Our target was a polyketide cyclase from Actinomycetes: MGVTDDEVASHYPCDDIVPVPVLQAWRGVTVRCTPEGLWPWVGQIRLAPYSYDCIDNLGRRSPQERRALPEPAVGQHFSTAATRRLGRILSVSPAEQLTGRIAGAVISYVLVSNGDVTRLLMKVVTATGRWLAPLISVGDLVMARRQLLNLKGLAESNA

We started from this 64-residue minibinder: NGLSEEAYEAIYDSAETAAKAAGIDDFSDVFQMKLEGKDFSIRIIYHRDEKGRSTLKLEVRLLN

Co-folded model of the target and the binder:
């Protein structure tokens, strides 16, 4: 299932950073664990992209086990892909949200408890008109859902 | 809705190709962007059945 209209209408931390975006995108998945169980996996995007390792990680496998990492903090790199540290963390609320900038976009991951499940939401906003190739942008937006599905699978398998 | 047929088909094909390549079976995601000088909200609704047959729908709404 995807993102609901209420989730689209919600406020995301990225909205405070880019209040007048030229592109916005929302995605959501339901994860069968607590926010506290999901949170460490979201924080592990600092180590790997968790999307398409053969494409965006030079074939390196994103870690499939939890690692002992410090809590995410403002100023840390937001992600790592193909051994390159990318972006910067801009805002952190443990087990609630992680927001960073990368590649000209600002991205918020938001964890919302809903009974015994957690909604993992991702919103992307950009302030610059880099949509000269909107077809690529749509494809990238669909492909980014794969990351959420991979994090979901890991969190549920280790819950 | 004011979106040209060319833009509609391009978005449709890009989303379908990406979903198939990504091995994603079901989603309903939203994006908003400026296209052809106008602001649109587009929901992409995708489903792939057990036999690998897929359907994709774009719900396009003009924002201004």
């Amino acid at each position: 299932m995807g993102v609901t209209d209420d989730e689209v209408a919600s406020h995301y931390p990225c909205d405070d950073i880019v209040p007048v975006p030229v592109l916005q995108a929302w995605r959501g998945v339901t994860v069968r664990c607590t926010p506290e169980g999901l949170w460490p996996w979201v924080g592990q995007i600092r180590l790997a992209p968790y999307s398409y390792d053969c494409i965006d990680n030079l074939g390196r496998r994103s870690p499939q086990e939890r690692r002992a990492l410090p809590e995410p903090a403002v100023g840390q790199h937001f992600s790592t892909a193909a051994t390159r540290r990318l972006g910067r963390i801009l805002s952190v609320s443990p087990a609630e949200q992680l927001t960073g900038r990368i590649a000209g976009a600002v991205i918020s991951y938001v964890l919302v408890s809903n009974g015994d499940v957690t909604r993992l939401l991702m919103k992307v906003v950009t302030a610059t008109g880099r949509w000269l190739a909107p077809l690529i942008s749509v494809g990238d937006l669909v492909m980014a859902r794969r990351q959420l599905l991979n994090l979901k699978g890991l969190a549920e398998s280790n819950a | 809705n004011g979106l040209s047929e060319e833009a509609y088909e391009a978005i449709y094909d890009s989303a379908e190709t990406a979903a198939k390549a990504a091995g994603i079976d079901d989603f309903s995601d939203v994006f908003q962007m400026k296209l052809e000088g106008k602001d649109f909200s587009i929901r992409i609704i995708y489903h792939r059945d057990e036999k690998g047959r897929s359907t994709l729908k774009l719900e396009v709404r003009l924002l201004n």

The site had two main parts: a target strand running from Val22 to Gly28, and a largely hydrophobic helical surface carrying Val138, Leu141 and Val142, followed by Arg145. The binder paired its first strand with the target strand, reached toward the target's N-terminus, and laid its first helix on the helical surface. None of these binders was made or assayed, so every structure and outcome is a prediction.

## Round 1: Positions 29 and 31

The first replacements, p.Asp29Tyr and p.Phe31Tyr, were together predicted to weaken binding. Both lay in the binder's first strand. Tyr29 gave up a salt bridge to target Arg145, while Tyr31 left target Val138 and Leu141 and hydrogen-bonded to Asp140. The binder shifted and its helix lost contacts. Either tyrosine could have been responsible, and the start remained the current lead.

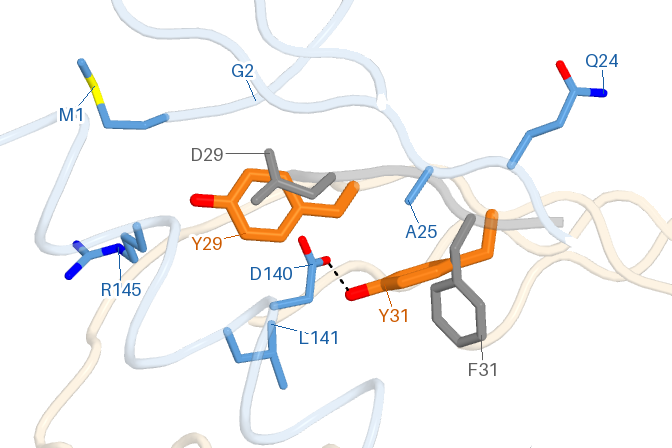
Here are p.Asp29Tyr and p.Phe31Tyr with target Asp140, Leu141 and Arg145; old side chains are gray, new ones orange and target residues blue. Here and below, any dashes link polar atoms that lie close in one sampled model; the description keeps to bonds found in a majority of the models.

## Round 2: Positions 33 and 62

Combining p.Met33Ile with p.Leu62Val left predicted binding about the same, and neither was kept. Isoleucine rested on target Leu23 as methionine had, suggesting that either hydrophobic shape would serve. Position 62, in the binder's third strand, made no lasting target contact before or after.

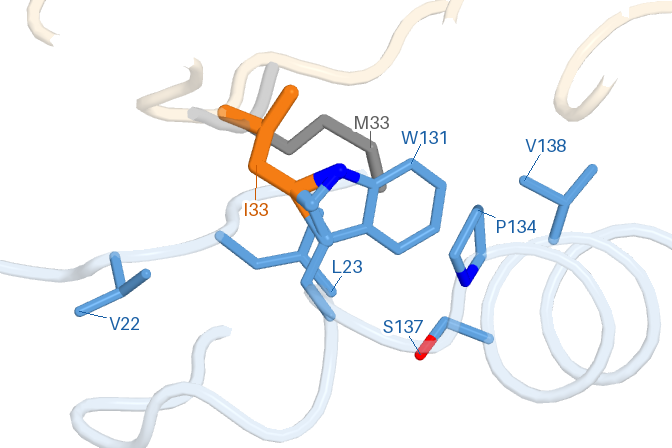
This view shows p.Met33Ile with target Leu23, Pro134 and Ser137.

## Round 3: Positions 32 and 44

Next came p.Gln32Met and p.Ile44Pro, predicted to destabilize the complex severely. Binder Gln32 had hydrogen-bonded to target Gln24 and leaned on Trp26, while binder Ile44 had only grazed target Val138. The variant could not be placed reliably. Proline lacks a backbone NH and may have disrupted the binder's second strand, though its effect was not isolated.

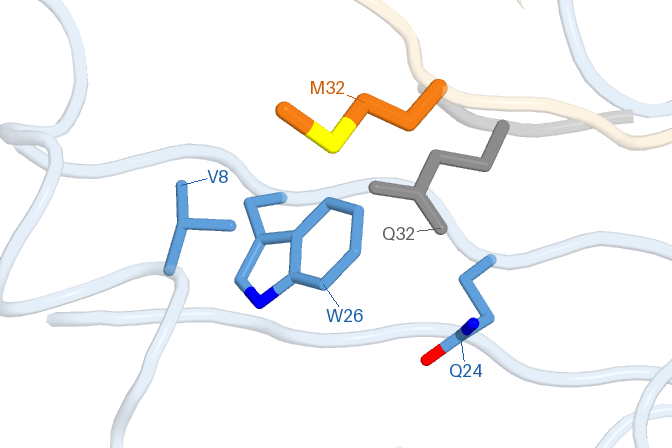
The replacement p.Gln32Met appears with target Val8, Gln24 and Trp26.

## Round 4: Position 31

On its own, p.Phe31Met was predicted to strengthen binding, and it entered the current lead. Methionine kept the ring's contacts with target Ala25 and Val138 but touched Ser137 instead of Leu141, which binder Asp29 and Ile44 now met. A flexible chain may have fitted better between the target's strand and helix, despite losses elsewhere at target Tyr52 and Leu149.

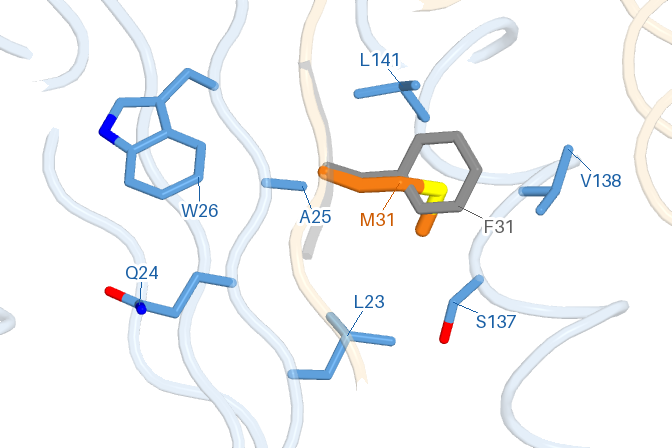
Target Ala25, Ser137, Val138 and Leu141 are drawn with p.Phe31Met.

## Round 5: Positions 15 and 29

With p.Ala15Leu and p.Asp29Ile, predicted stability hardly moved, so the current lead stood. Leu15, in the binder helix, settled against target Val138, which alanine had only brushed. Ile29 lost the salt bridge to target Arg145, but binder Asp26 formed one instead. That substitute pairing, or the added leucine packing, may have covered the loss.

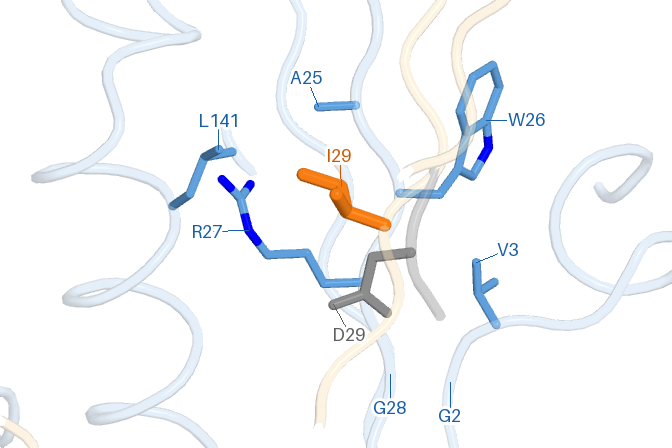
Here is p.Asp29Ile with target Val3, Arg27 and Leu141.

## Round 6: Positions 27 and 33

The pair p.Phe27Ile and p.Met33Ile made no clear difference to predicted binding and was set aside. Ile27 still lay against target Val142 and Arg145, and Ile33 held target Leu23 while exchanging Pro134 for Leu132. Both ends of this stretch of binder strand seemed to accept a branched hydrophobic residue.

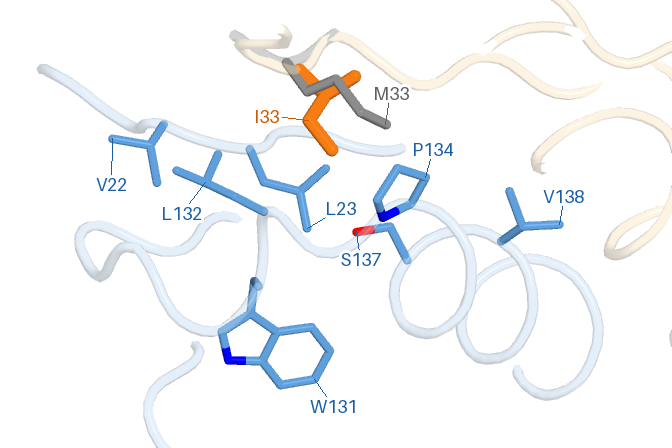
This close-up shows p.Met33Ile with target Leu23, Leu132 and Pro134.

## Round 7: Position 28

A single replacement, p.Ser28Asp, was predicted to weaken binding sharply. The backbone hydrogen bond to target Val3 survived, but neighboring binder Asp29 lost its own bond to Val3, and the binder helix lost contacts with target Val138 and Arg146. An extra negative charge between binder Asp26 and Asp29 may have unsettled this segment.

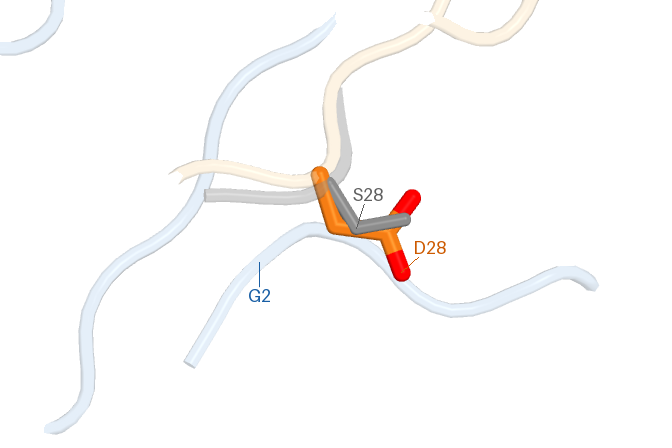
Target Gly2 is shown alongside p.Ser28Asp.

## Round 8: Position 32

Predicted binding was essentially unchanged by p.Gln32Asn, which was not retained. The shorter amide lost the side-chain hydrogen bond to target Gln24, yet preserved the backbone pairing with that residue and the contact with Trp26. The side-chain bond therefore seemed to contribute little.

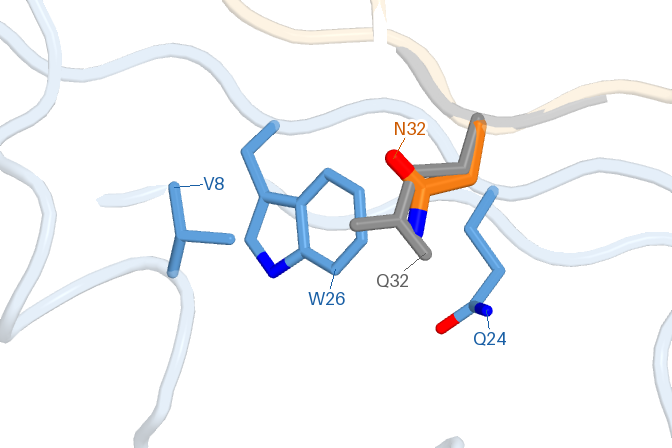
Here p.Gln32Asn is drawn with target Val8, Gln24 and Trp26.

## Round 9: Positions 27 and 30

Together, p.Phe27Tyr and p.Val30Leu were predicted to destabilize the complex greatly. Tyr27 kept target Val142 and Arg145 as partners. Leu30 stayed on target Val8 and Trp26 but left Val3, and binder Ser28 and Asp29 lost their hydrogen bonds to Val3 too. The longer leucine may have displaced the target's N-terminal segment, although the tyrosine could also have contributed.

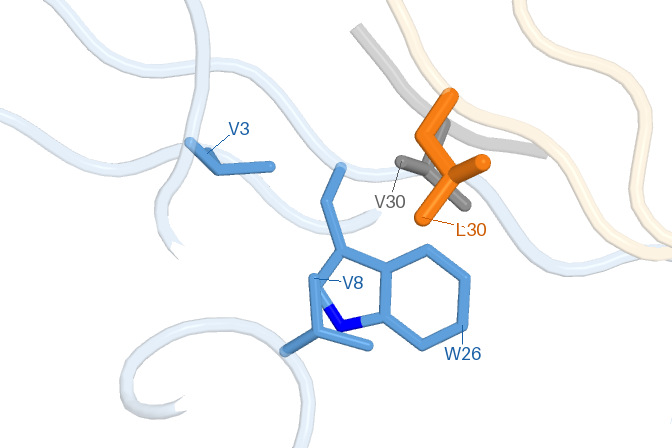
Target Val3, Val8 and Trp26 appear with p.Val30Leu.

## Round 10: Position 28

The replacement p.Ser28Asn was predicted to leave binding much as it was, and serine stayed. Backbone pairing with target Val3 persisted. Asparagine is close to aspartate in size but neutral, so this result pointed to charge, more than bulk, as the likely problem in round 7.

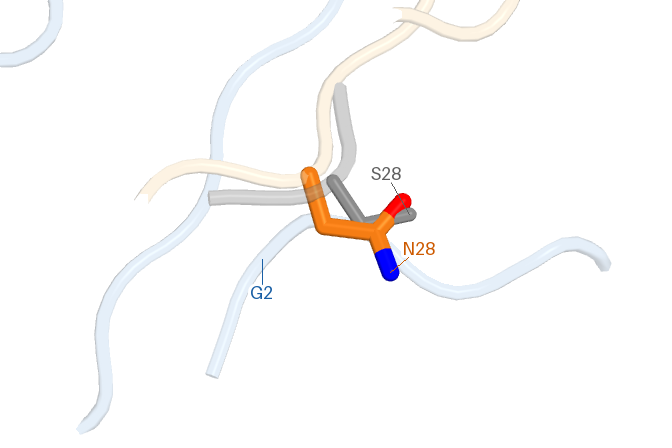
This view shows p.Ser28Asn with target Gly2.

## Round 11: Positions 26 and 34

Then came p.Asp26Ile and p.Lys34Pro, which were predicted to stabilize the complex and joined Met31 in the current lead. Ile26, like the aspartate, only skimmed target Met1 and Arg145. At the strand's other end, Pro34 traded a backbone hydrogen bond with target Val22 for packing against it, and binder Met31 gained contact with target Leu141. Less crowding of negative charge or a stiffer strand end might have helped; the two could not be separated.

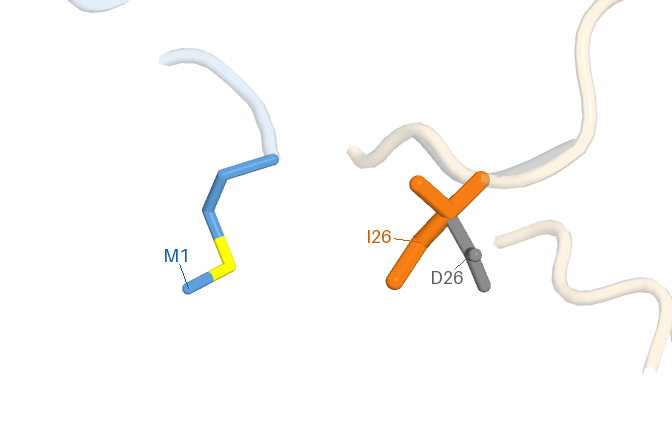
The replacement p.Asp26Ile is shown with target Met1.

## Round 12: Positions 19 and 32

Adding p.Ala19Ile and p.Gln32Arg was predicted to strengthen binding, and both were carried forward. In the binder helix, Ile19 pressed against target Val142, which alanine had scarcely reached. Arg32 kept the backbone pairing with target Gln24 and the contact with Trp26, losing the side-chain hydrogen bond. Fuller hydrophobic packing was a plausible cause, but other helix contacts also rearranged, and neither replacement was tried alone.

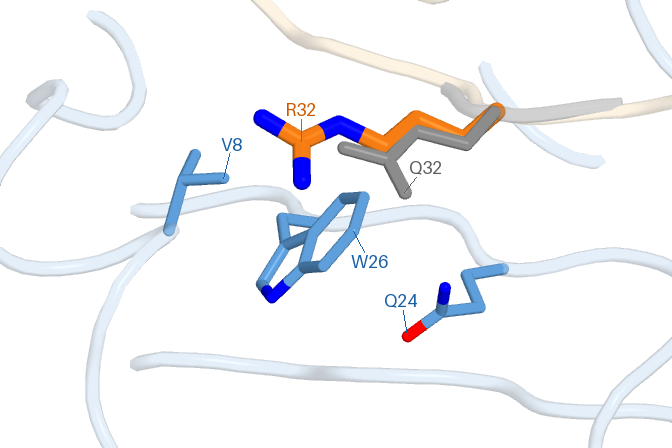
Here is p.Gln32Arg with target Val8, Gln24 and Trp26.

## Round 13: Position 29

The charge reversal p.Asp29Lys was predicted to weaken binding drastically. Binder Asp29 had hydrogen-bonded to the backbone of target Val3, lain against Arg27 and Leu141, and formed a salt bridge with Arg145. No dependable binding arrangement emerged for lysine. Presumably it both removed those polar bonds and brought a positive charge near the two target arginines.

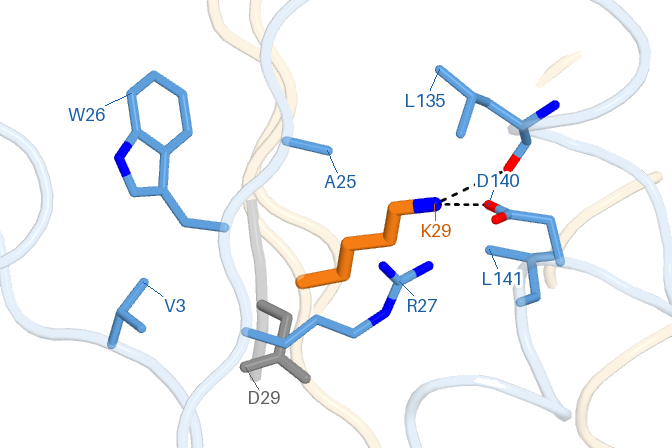
Target Val3, Arg27 and Leu141 are drawn with p.Asp29Lys.

## Round 14: Positions 22 and 27

The combination of p.Ala22Asn and p.Phe27Leu was predicted to destabilize the complex. At the end of the binder helix, Asn22 retained its contacts with target Arg146 and added Val142. Leu27, however, no longer reached target Leu141, and binder Ile24 left target Leu149. Thinner hydrophobic packing may have mattered, though either replacement could have caused the decline.

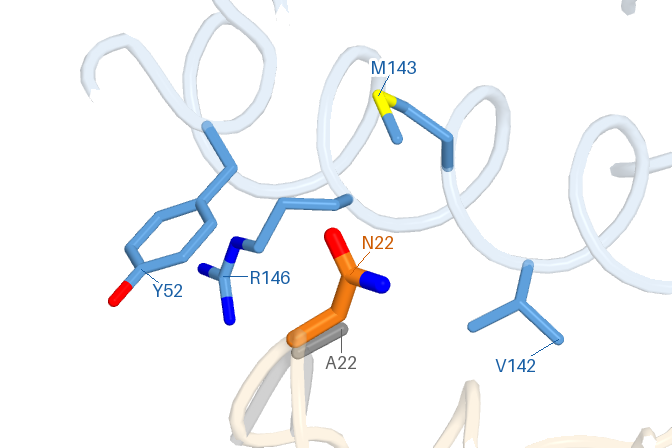
This close-up shows p.Ala22Asn with target Tyr52, Val142 and Arg146.

## Round 15: Positions 29 and 43

Making p.Asp29Gln and p.Arg43Tyr together was predicted to weaken binding severely. Arg43, in the binder's second strand, had paired with target Asp5 and hydrogen-bonded to the Val3 backbone. The variant thus lacked the charges for salt bridges to both target Asp5 and Arg145. That was a likely cause, but its placement was too uncertain to reveal new contacts.

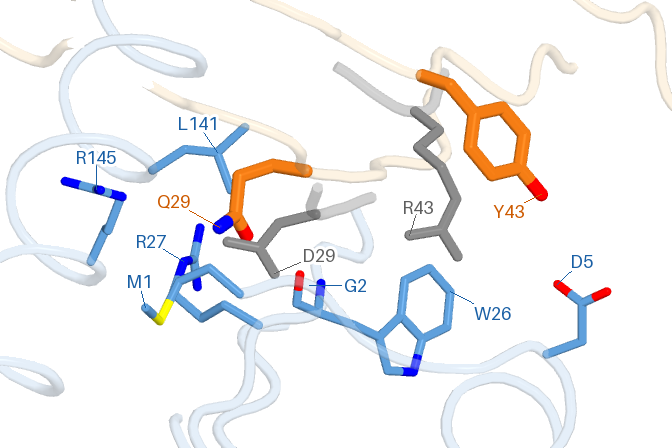
Both p.Asp29Gln and p.Arg43Tyr appear with target Asp5, Arg27 and Arg145.

## Round 16: Position 29

Tried alone, p.Asp29Ile was predicted to destabilize the complex greatly. Isoleucine still touched target Arg27 and Leu141 but lost the bonds to Val3 and Arg145, and binder Ala22 and Gly23 let go of target Arg146.

Why had round 5 tolerated it? There, binder Asp26 had taken over the salt bridge, whereas the current lead carried Ile26. The missing backup was a plausible explanation, although the designs also differed elsewhere, including at position 15.

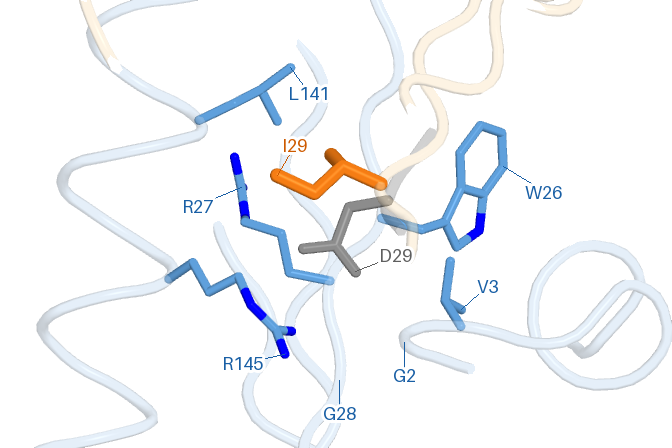
Here p.Asp29Ile is shown with target Arg27, Leu141 and Arg145.

## Round 17: Positions 28 and 32

Two valines, from p.Ser28Val and p.Arg32Val, were predicted to weaken binding by a wide margin. Backbone pairing with target Val3 and Gln24 held, as did packing on Trp26, so the local contacts did not explain the result. Elsewhere, binder Asp29 lost its bond to target Val3, and contacts with target Arg146 thinned.

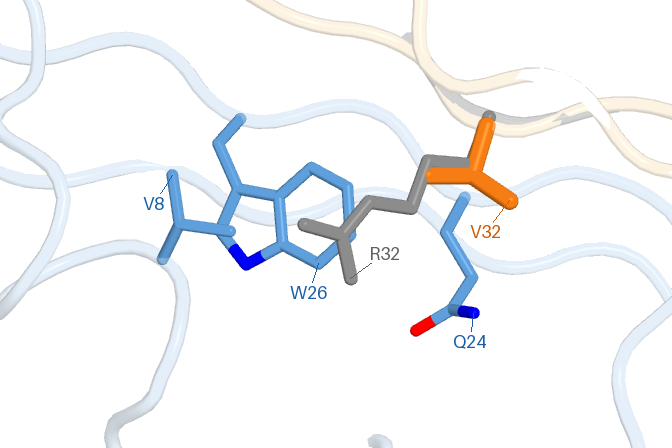
Target Val8, Gln24 and Trp26 accompany p.Arg32Val.

## Round 18: Position 29

The replacement p.Asp29Thr was predicted to destabilize the complex sharply. Threonine hydrogen-bonded to the backbone of target Trp26 and stayed against Leu141, but gave up Val3, Arg27 and Arg145. Binder Ala18 and Ile19 also left target Val142. A neutral hydroxyl apparently could not stand in for the carboxylate.

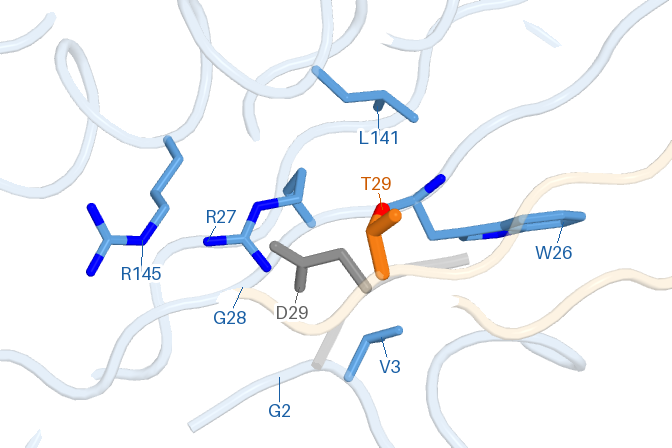
This view shows p.Asp29Thr with target Trp26, Leu141 and Arg145.

## Round 19: Positions 29 and 43

Pairing p.Asp29Ile with p.Arg43Ile was predicted to weaken binding greatly. Ile29 again lay on target Arg27 and Leu141 without polar bonds, and Ile43 lost target Val3 and Asp5 without finding a stable partner. Since p.Asp29Ile alone had already been very costly, the share due to position 43 remained unclear.

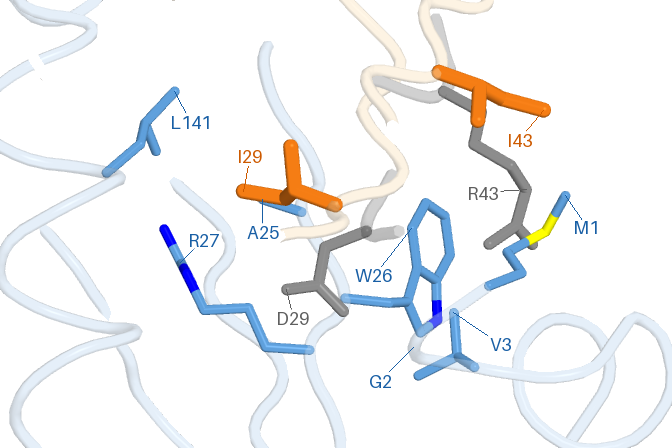
Here are p.Asp29Ile and p.Arg43Ile with target Val3, Arg27 and Leu141.

## The overall best design

The variant from round 12 ranked highest and was predicted to bind far more strongly than the start. It carried p.Ala19Ile, p.Asp26Ile, p.Phe31Met, p.Gln32Arg and p.Lys34Pro.

Its sequence was: NGLSEEAYEAIYDSAETAIKAAGIDIFSDVMRMPLEGKDFSIRIIYHRDEKGRSTLKLEVRLLN

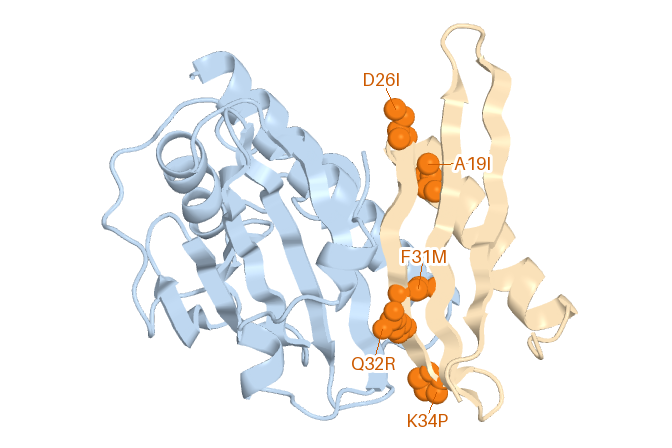
The whole final complex shows the target in pale blue, the binder in pale orange and the side chains that differ from the start as orange spheres.

So what did this target want from a binder? The predictions favored a strand whose backbone paired with target Val3, Trp26 and Gln24 through positions 28, 30 and 32. Along it, they favored aspartate at 29, facing target Arg145, and methionine over phenylalanine at 31. Position 28 accepted small, neutral, polar residues, 32 accepted several polar ones, and 33 took methionine or isoleucine. Binder Phe27, Val30 and Arg43, the partner of target Asp5, looked worth preserving, although they were changed only in pairs.

The predictions also favored hydrophobic cover for target Val138, Leu141 and Val142, with gains from binder Ile19 alongside Arg32 and, at the strand ends, from Ile26 alongside Pro34. They disfavored aspartate at 28 and the combinations containing proline at 44, leucine at 30, or valines at 28 and 32. Most consistently, they disfavored removing binder Asp29 when no other acidic residue took over its salt bridge to target Arg145.